Q: How can a small helical protein grip a surface where greasy side chains lie among hydroxyls, charges and exposed backbone? That is the problem on the putative mRNA interferase YoeB from Bacteroidota.

The target sequence is: MIYDIITTSIADMHIEKLRKSGDKLALKRLDRIRGELKEHPETGFGSPSRKKHNLSGCWSREITDKHRLLYTIDNETATVTVISAYGHYDDK

The starting minibinder is: QSLVDYVSKEDVEELIKMAKENGSKKLEELFKEILENLKEAEKKPDKSELEVMILNLFIKSLPYIKGYDPEFVKKLKRVADRYILKAIEMQ

The predicted pose of the binder on its target:
Amino acid sequence: MIYDIITTSIADMHIEKLRKSGDKLALKRLDRIRGELKEHPETGFGSPSRKKHNLSGCWSREITDKHRLLYTIDNETATVTVISAYGHYDDK
Amino acid sequence: QSLVDYVSKEDVEELIKMAKENGSKKLEELFKEILENLKEAEKKPDKSELEVMILNLFIKSLPYIKGYDPEFVKKLKRVADRYILKAIEMQ
């Protein structure tokens, strides 16, 4: 199945923050992940895993050691929704 | 503060109205379910299960908004993004 990708306004802001910061590695990895989300959203780069608790129903992939991609997969509409792409919640 | 404080019943009622005006039975159904969960959350001291259900319903609604009136698209995104952002912050 081929998935359409949509983004939240939060994800749009996060991607713009990555561009402005000049984090070329994060942008390169994000581009690779975007290609995988279209074809196999549950597997591939960045150790895809399901989230728990408040974010159950979401998936996470590592972009870099500082940034995670949070997304959902809707098979009814063949759509992946990218929710966030900046930072992660365990970062101390 | 509870996550349900970041969405009002009035905002969801407006989304239901806009879904009807745009002829989207699917979005109308999803928003009505959100409204029912908000009303139920008012009755419970532990809202956590209902807050997750509302989050998932907002996220599920986003793929369906394609092609509708721009004001409706903007309203849904604003309401849903506020709730989603807060859910992420509270993680």

A: It has to cover the nonpolar patches while offering partners to the polar groups it takes away from water. None of these binders has been made or assayed, so structures and outcomes alike are computed. The starting design meets the target's strands, loops and one helix mainly through its third and fourth helices. Each mutant is built on the best design so far, called the reference, and compared with it.

Q: What happens with Leu55→Thr and Leu62→Phe, both in the binder's third helix?

A: Predicted binding is weaker. Phe62 rests against target Thr8 and Thr81, which the leucine only grazes, while Thr55 gives up a faint contact with target Leu55. Binder Lys66 gains a hydrogen bond to target Thr79, but Pro63 leaves target Ile6. These mixed changes single out neither substitution, and the start remains the reference.

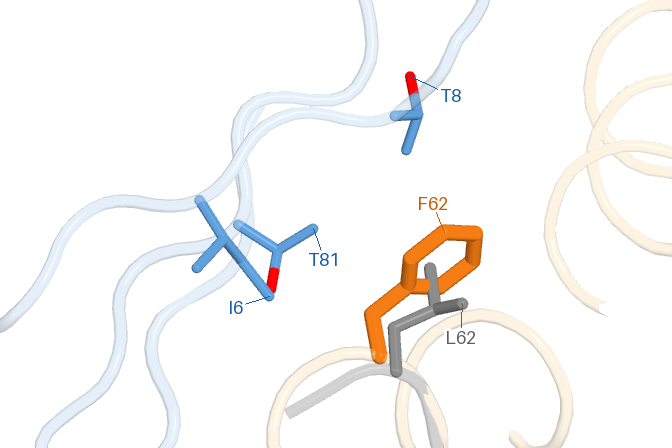
Leu62→Phe is shown near target Ile6, Thr8 and Thr81, with the old side chain gray, the new one orange and target residues blue. The close-ups each come from a single predicted structure, whose polar contacts are dashed; only those that persist from model to model count as bonds in the text.

Q: What if Leu55→Thr is paired with Lys26→Tyr, in the second helix?

A: This is also a predicted loss. Tyr26 lacks the lysine's fleeting contact with target Glu76, and Thr55 again falls short of target Leu55. Binder Pro63 and Ile84 slip off target Ile6 and Ile10, respectively. Threonine, shorter than leucine and less suited to helices, is the common suspect in these discarded mutants, though neither isolates it.

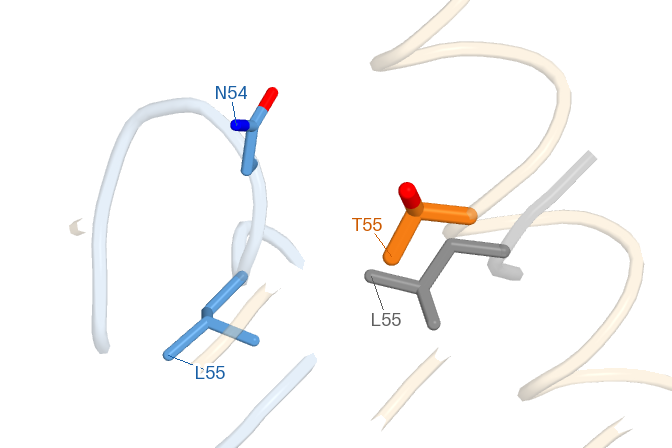
Binder Leu55→Thr is shown beside target Asn54 and Leu55.

Q: How about Leu62→Tyr with Leu85→Gln, in the fourth helix?

A: Computed binding goes up, and both substitutions enter the reference. Tyr62 lies against target Thr8 and Thr81, while Gln85 keeps the leucine's contact with target Ile10. Binder Leu55 also settles against target Leu55, and Ile59 reaches target Thr81. A broad ring may cover the threonines better, but the credit cannot be divided between the substitutions.

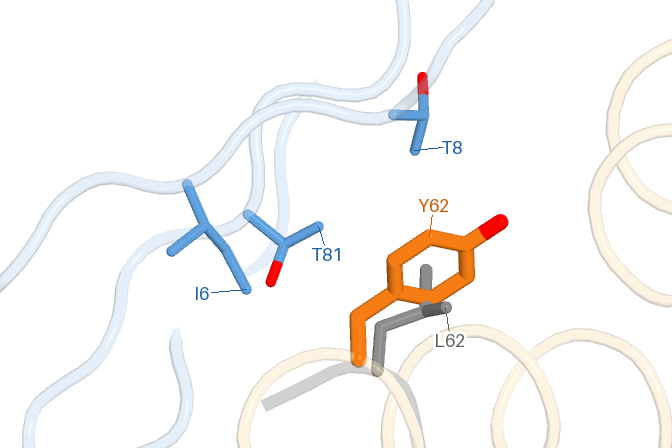
Leu62→Tyr is shown with target Ile6, Thr8 and Thr81.

Q: What comes of Asn56→Val and Tyr64→Leu, in the third helix?

A: The predicted loss is large, so neither is kept. In the reference, Asn56 hydrogen-bonds to the backbone of target Ser56, and Tyr64 leans on target Thr77. The mutant cannot be placed reliably on the target, so its contacts are unknown. Valine's side chain cannot make that hydrogen bond, which may matter, but the missing ring could matter too.

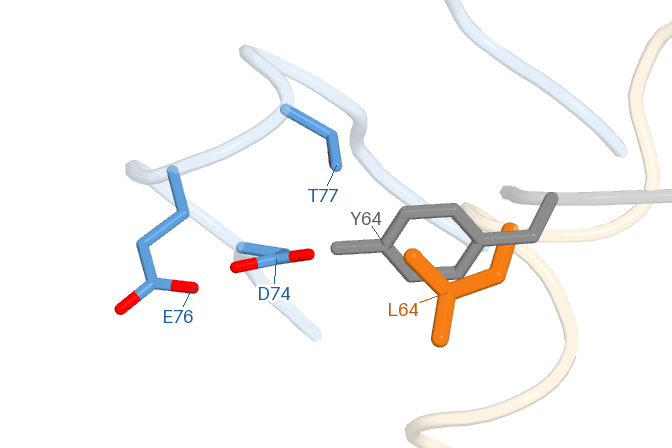
Tyr64→Leu is shown near target Asp74, Glu76 and Thr77.

Q: And Ile59→Trp alone, in the same helix?

A: It is predicted to impair binding severely, and Ile59 stays. The isoleucine sits on target strand residues Thr72, Thr81 and Ile83. Tryptophan keeps Thr72 and Ile83 but loses Thr81, spreading onto target loop residues Leu55, Gly57 and Cys58. The indole is probably too bulky for this spot, so touching more of the target need not mean fitting it better.

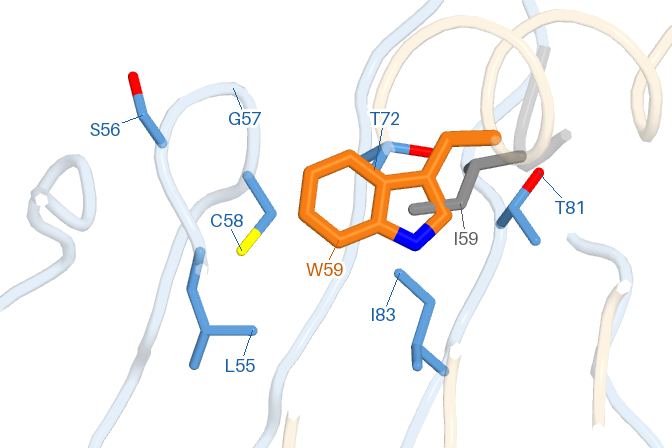
Ile59→Trp is shown among target Leu55, Gly57, Cys58, Thr72, Thr81 and Ile83.

Q: What does Gln85→Ile do?

A: Computed binding goes down, so glutamine remains. Either side chain lies against target Ile10, but in the mutant, binder Ile59 loses target Thr81 and binder Gln91 loses target Tyr89. Pairing isoleucines looks chemically reasonable, and the local contact does not explain the result. A small shift of the whole binder may be involved.

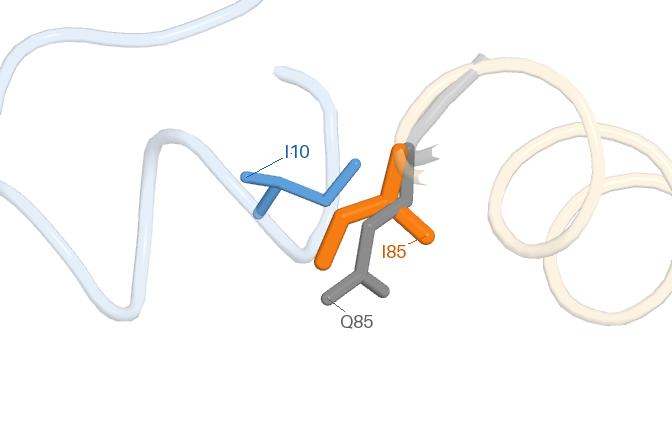
Gln85→Ile is shown next to target Ile10.

Q: How does Lys77→Thr, in the fourth helix, fare?

A: It is expected to help, and this mutant becomes the reference. Lys77 only brushes target Ser9, and the threonine has no lasting contact with the target. Further along the helix, binder Ile84 now meets target Ile83. Removing a long, charged side chain may let the helix seat better, though that explanation is indirect.

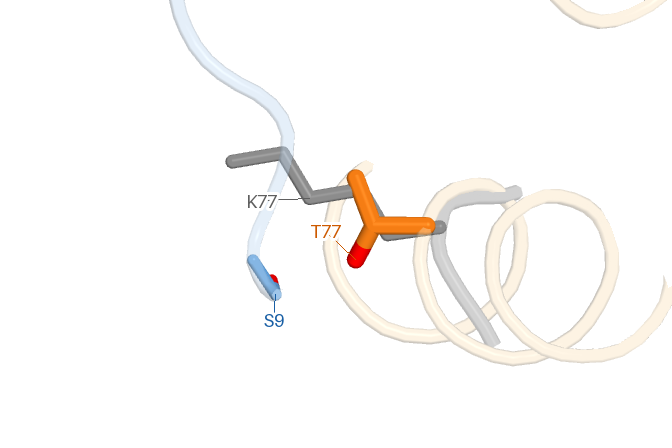
Binder Lys77→Thr is shown near target Ser9.

Q: What about Tyr64→Asn together with Asp81→Ile?

A: Predicted binding is far weaker, and both are dropped. In the reference, Tyr64 touches target Thr77, and Asp81, in the fourth helix, hydrogen-bonds to target Ser9. No trustworthy arrangement of the mutant complex emerges. Isoleucine offers the serine no polar partner, a plausible cost. Tyr64 is also replaced in the earlier mutant that cannot be placed, but its own role remains unresolved.

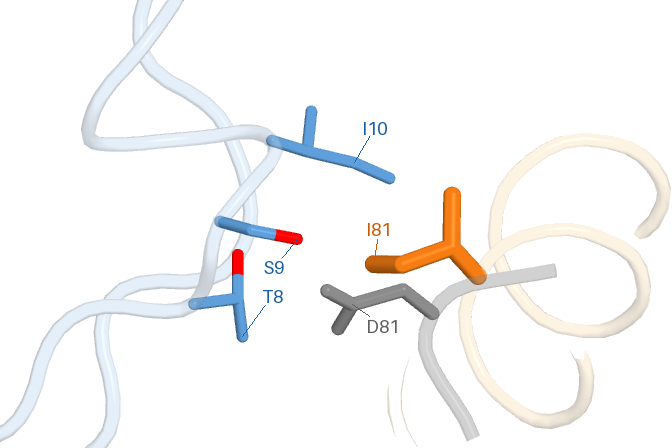
Asp81→Ile is shown with target Thr8, Ser9 and Ile10.

Q: What follows from Pro63→Gln, in the third helix?

A: A predicted gain, and Gln63 is carried forward. It keeps proline's contacts with target Ile6, Thr77 and Thr79, and adds hydrogen bonds to target Asp74 and Thr77. Glutamine seems to suit this mixed patch, with a carbon stem to cover it and an amide to pair with its polar groups.

Elsewhere, binder Tyr62 gains a hydrogen bond to the backbone of target Ser9, and Gln91 gains one to target Lys51. Tyr62 leaves target Thr81 and Tyr64 leaves target Thr77, apparently an affordable trade.

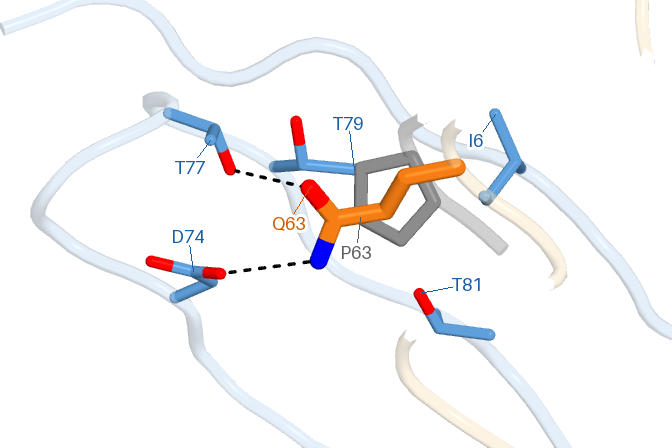
Pro63→Gln is shown among target Ile6, Asp74, Thr77 and Thr79.

Q: What is the effect of Tyr62→Phe?

A: It is expected to hurt, so tyrosine stays. Both rings rest on target Thr8, but phenylalanine loses the hydrogen bond to the backbone of target Ser9. Since the side chains differ only by a hydroxyl, this is good reason to infer that the bond contributes.

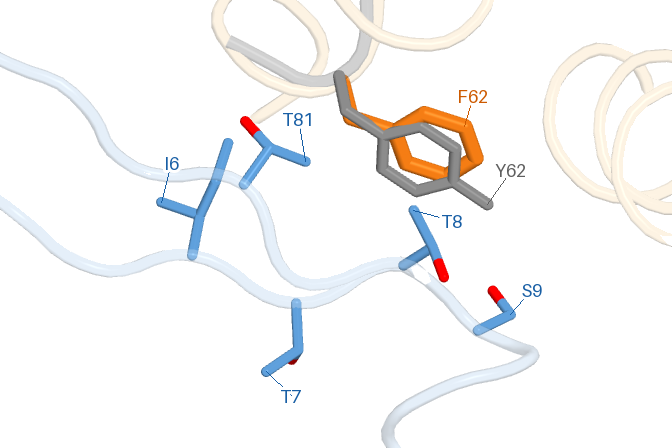
Tyr62→Phe is shown beside target Thr8, Ser9 and Thr81.

Q: Suppose Ile59→Trp is combined with Thr77→Asn in the binder?

A: Computed binding falls sharply, leaving the reference unchanged. Trp59 again trades target Thr81 for the neighboring loop. Asn77 makes fuller contact with target Ser9 than threonine does, but Tyr62 loses its bond to that residue's backbone, and Ile84 parts from target Ile83. Given its effect alone, tryptophan is the likely main cause.

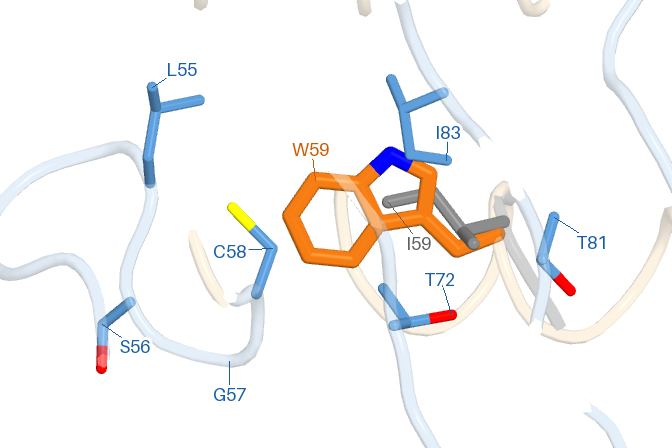
Ile59→Trp is shown with target Leu55 through Cys58, Thr72, Thr81 and Ile83.

Q: Where does Gln85→Ala lead?

A: Predicted binding is about the same, and the reference stands. In the current reference, Gln85 only skims target Ile10, as does alanine. The glutamine's amide therefore seems to add little at the interface.

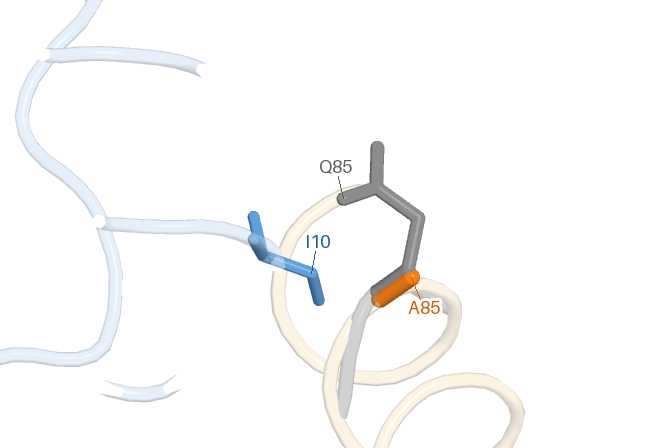
Gln85→Ala is shown beside target Ile10.

Q: And Gln85→Tyr?

A: Computed binding hardly moves, so Gln85 is retained. The ring lies more fully against target Ile10 than glutamine does, yet the added contact brings no evident benefit.

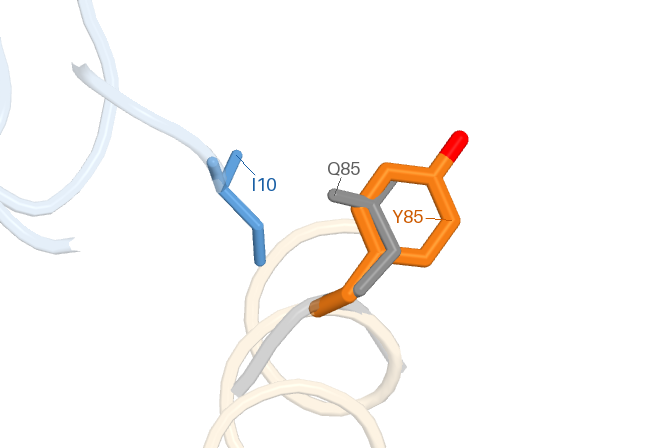
Gln85→Tyr is shown with target Ile10.

Q: What about Gln91→Tyr, at the binder's C-terminus?

A: The prediction is essentially unchanged, and tyrosine is not adopted. Gln91 hydrogen-bonds to target Lys51 and touches target Leu55 and Tyr89. Tyr91 loses the bond but lies across those residues plus target Asn54 and Asp91. Broader coverage may offset the missing polar interaction.

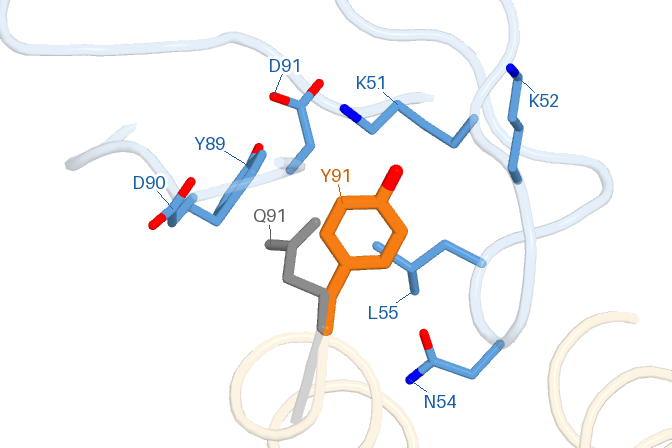
Binder Gln91→Tyr is shown among target Lys51, Asn54, Leu55, Tyr89 and Asp91.

Q: How do Asn56→Gln and Gln91→Asp do together?

A: Predicted binding holds about level, and neither is carried forward. Gln56 preserves the hydrogen bond to the backbone of target Ser56 and also reaches target Gly57. Asp91 forms a salt bridge with target Lys51 and stays on target Leu55, but loses Tyr89. Charged groups are costly to pull from water, so a salt bridge need not outdo a neutral hydrogen bond. The substitutions could also offset each other.

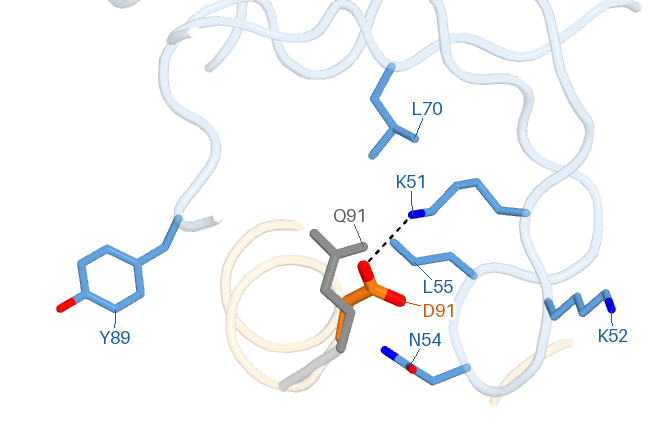
Gln91→Asp is shown near target Lys51, Leu55 and Tyr89.

Q: What happens with Val52→Glu, in the third helix, and Gln85→Leu?

A: The pair is predicted to impair binding and is set aside. Val52 touches target Asn54 and Ser56, whereas glutamate keeps only Ser56. Leu85 sits closer on target Ile10, and Tyr62 adds a hydrogen bond to target Ser9. However, Ile84 leaves target Ile83, and hydrogen bonds disappear between the Ala87 backbone and target Asn54 and between Gln91 and target Lys51. A charge at position 52 may disturb the fit along this target loop, but its effect is not isolated.

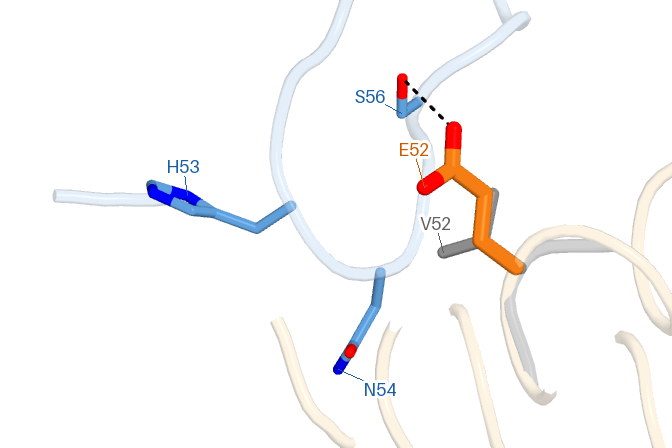
Val52→Glu is shown beside target His53, Asn54 and Ser56.

Q: Which design comes out best overall?

A: The one carrying Leu62→Tyr, Pro63→Gln, Lys77→Thr and Leu85→Gln. Its predicted binding is far stronger than the starting design's, and its interface is modelled with confidence.

Its sequence is: QSLVDYVSKEDVEELIKMAKENGSKKLEELFKEILENLKEAEKKPDKSELEVMILNLFIKSYQYIKGYDPEFVKKLTRVADRYIQKAIEMQ

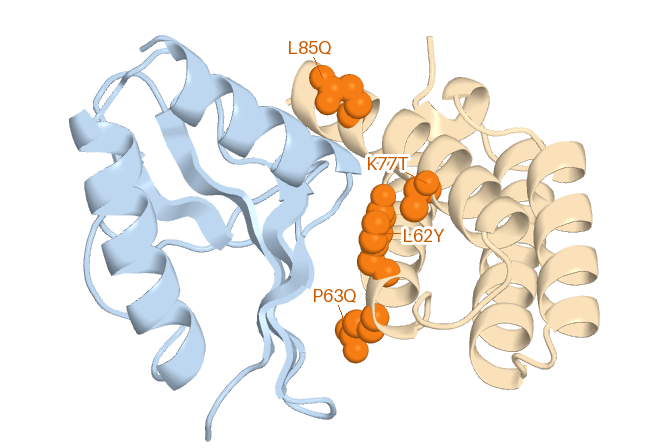
The whole final complex is shown with the target pale blue, the binder pale orange and the side chains that differ from the start as orange spheres.

Q: So what does this target want from a binder?

A: The predictions favor a compact nonpolar center bordered by well-placed hydrogen bonds. In the center, binder Ile59 covers target Thr72, Thr81 and Ile83, while Ile84 and Ile88 extend the patch to target Ile10 and Leu70. Binder Val52 and Leu55 meet the adjoining loop.

At the border, the clearest preferences are tyrosine at 62, whose hydroxyl reaches the backbone of target Ser9, and glutamine at 63, which pairs with target Asp74 and Thr77. Binder position 77 does better with threonine than lysine. Hydrogen-bonding side chains at 56 and 81 and the tyrosine at 64 look worth keeping, though that evidence comes from paired substitutions. Position 91 is tolerant, and 85 accepts glutamine, alanine or tyrosine.

The predictions argue against tryptophan at 59 most firmly, and also against isoleucine at 85 and removing the hydroxyl at 62. With less certainty, they disfavor threonine at 55 and glutamate at 52.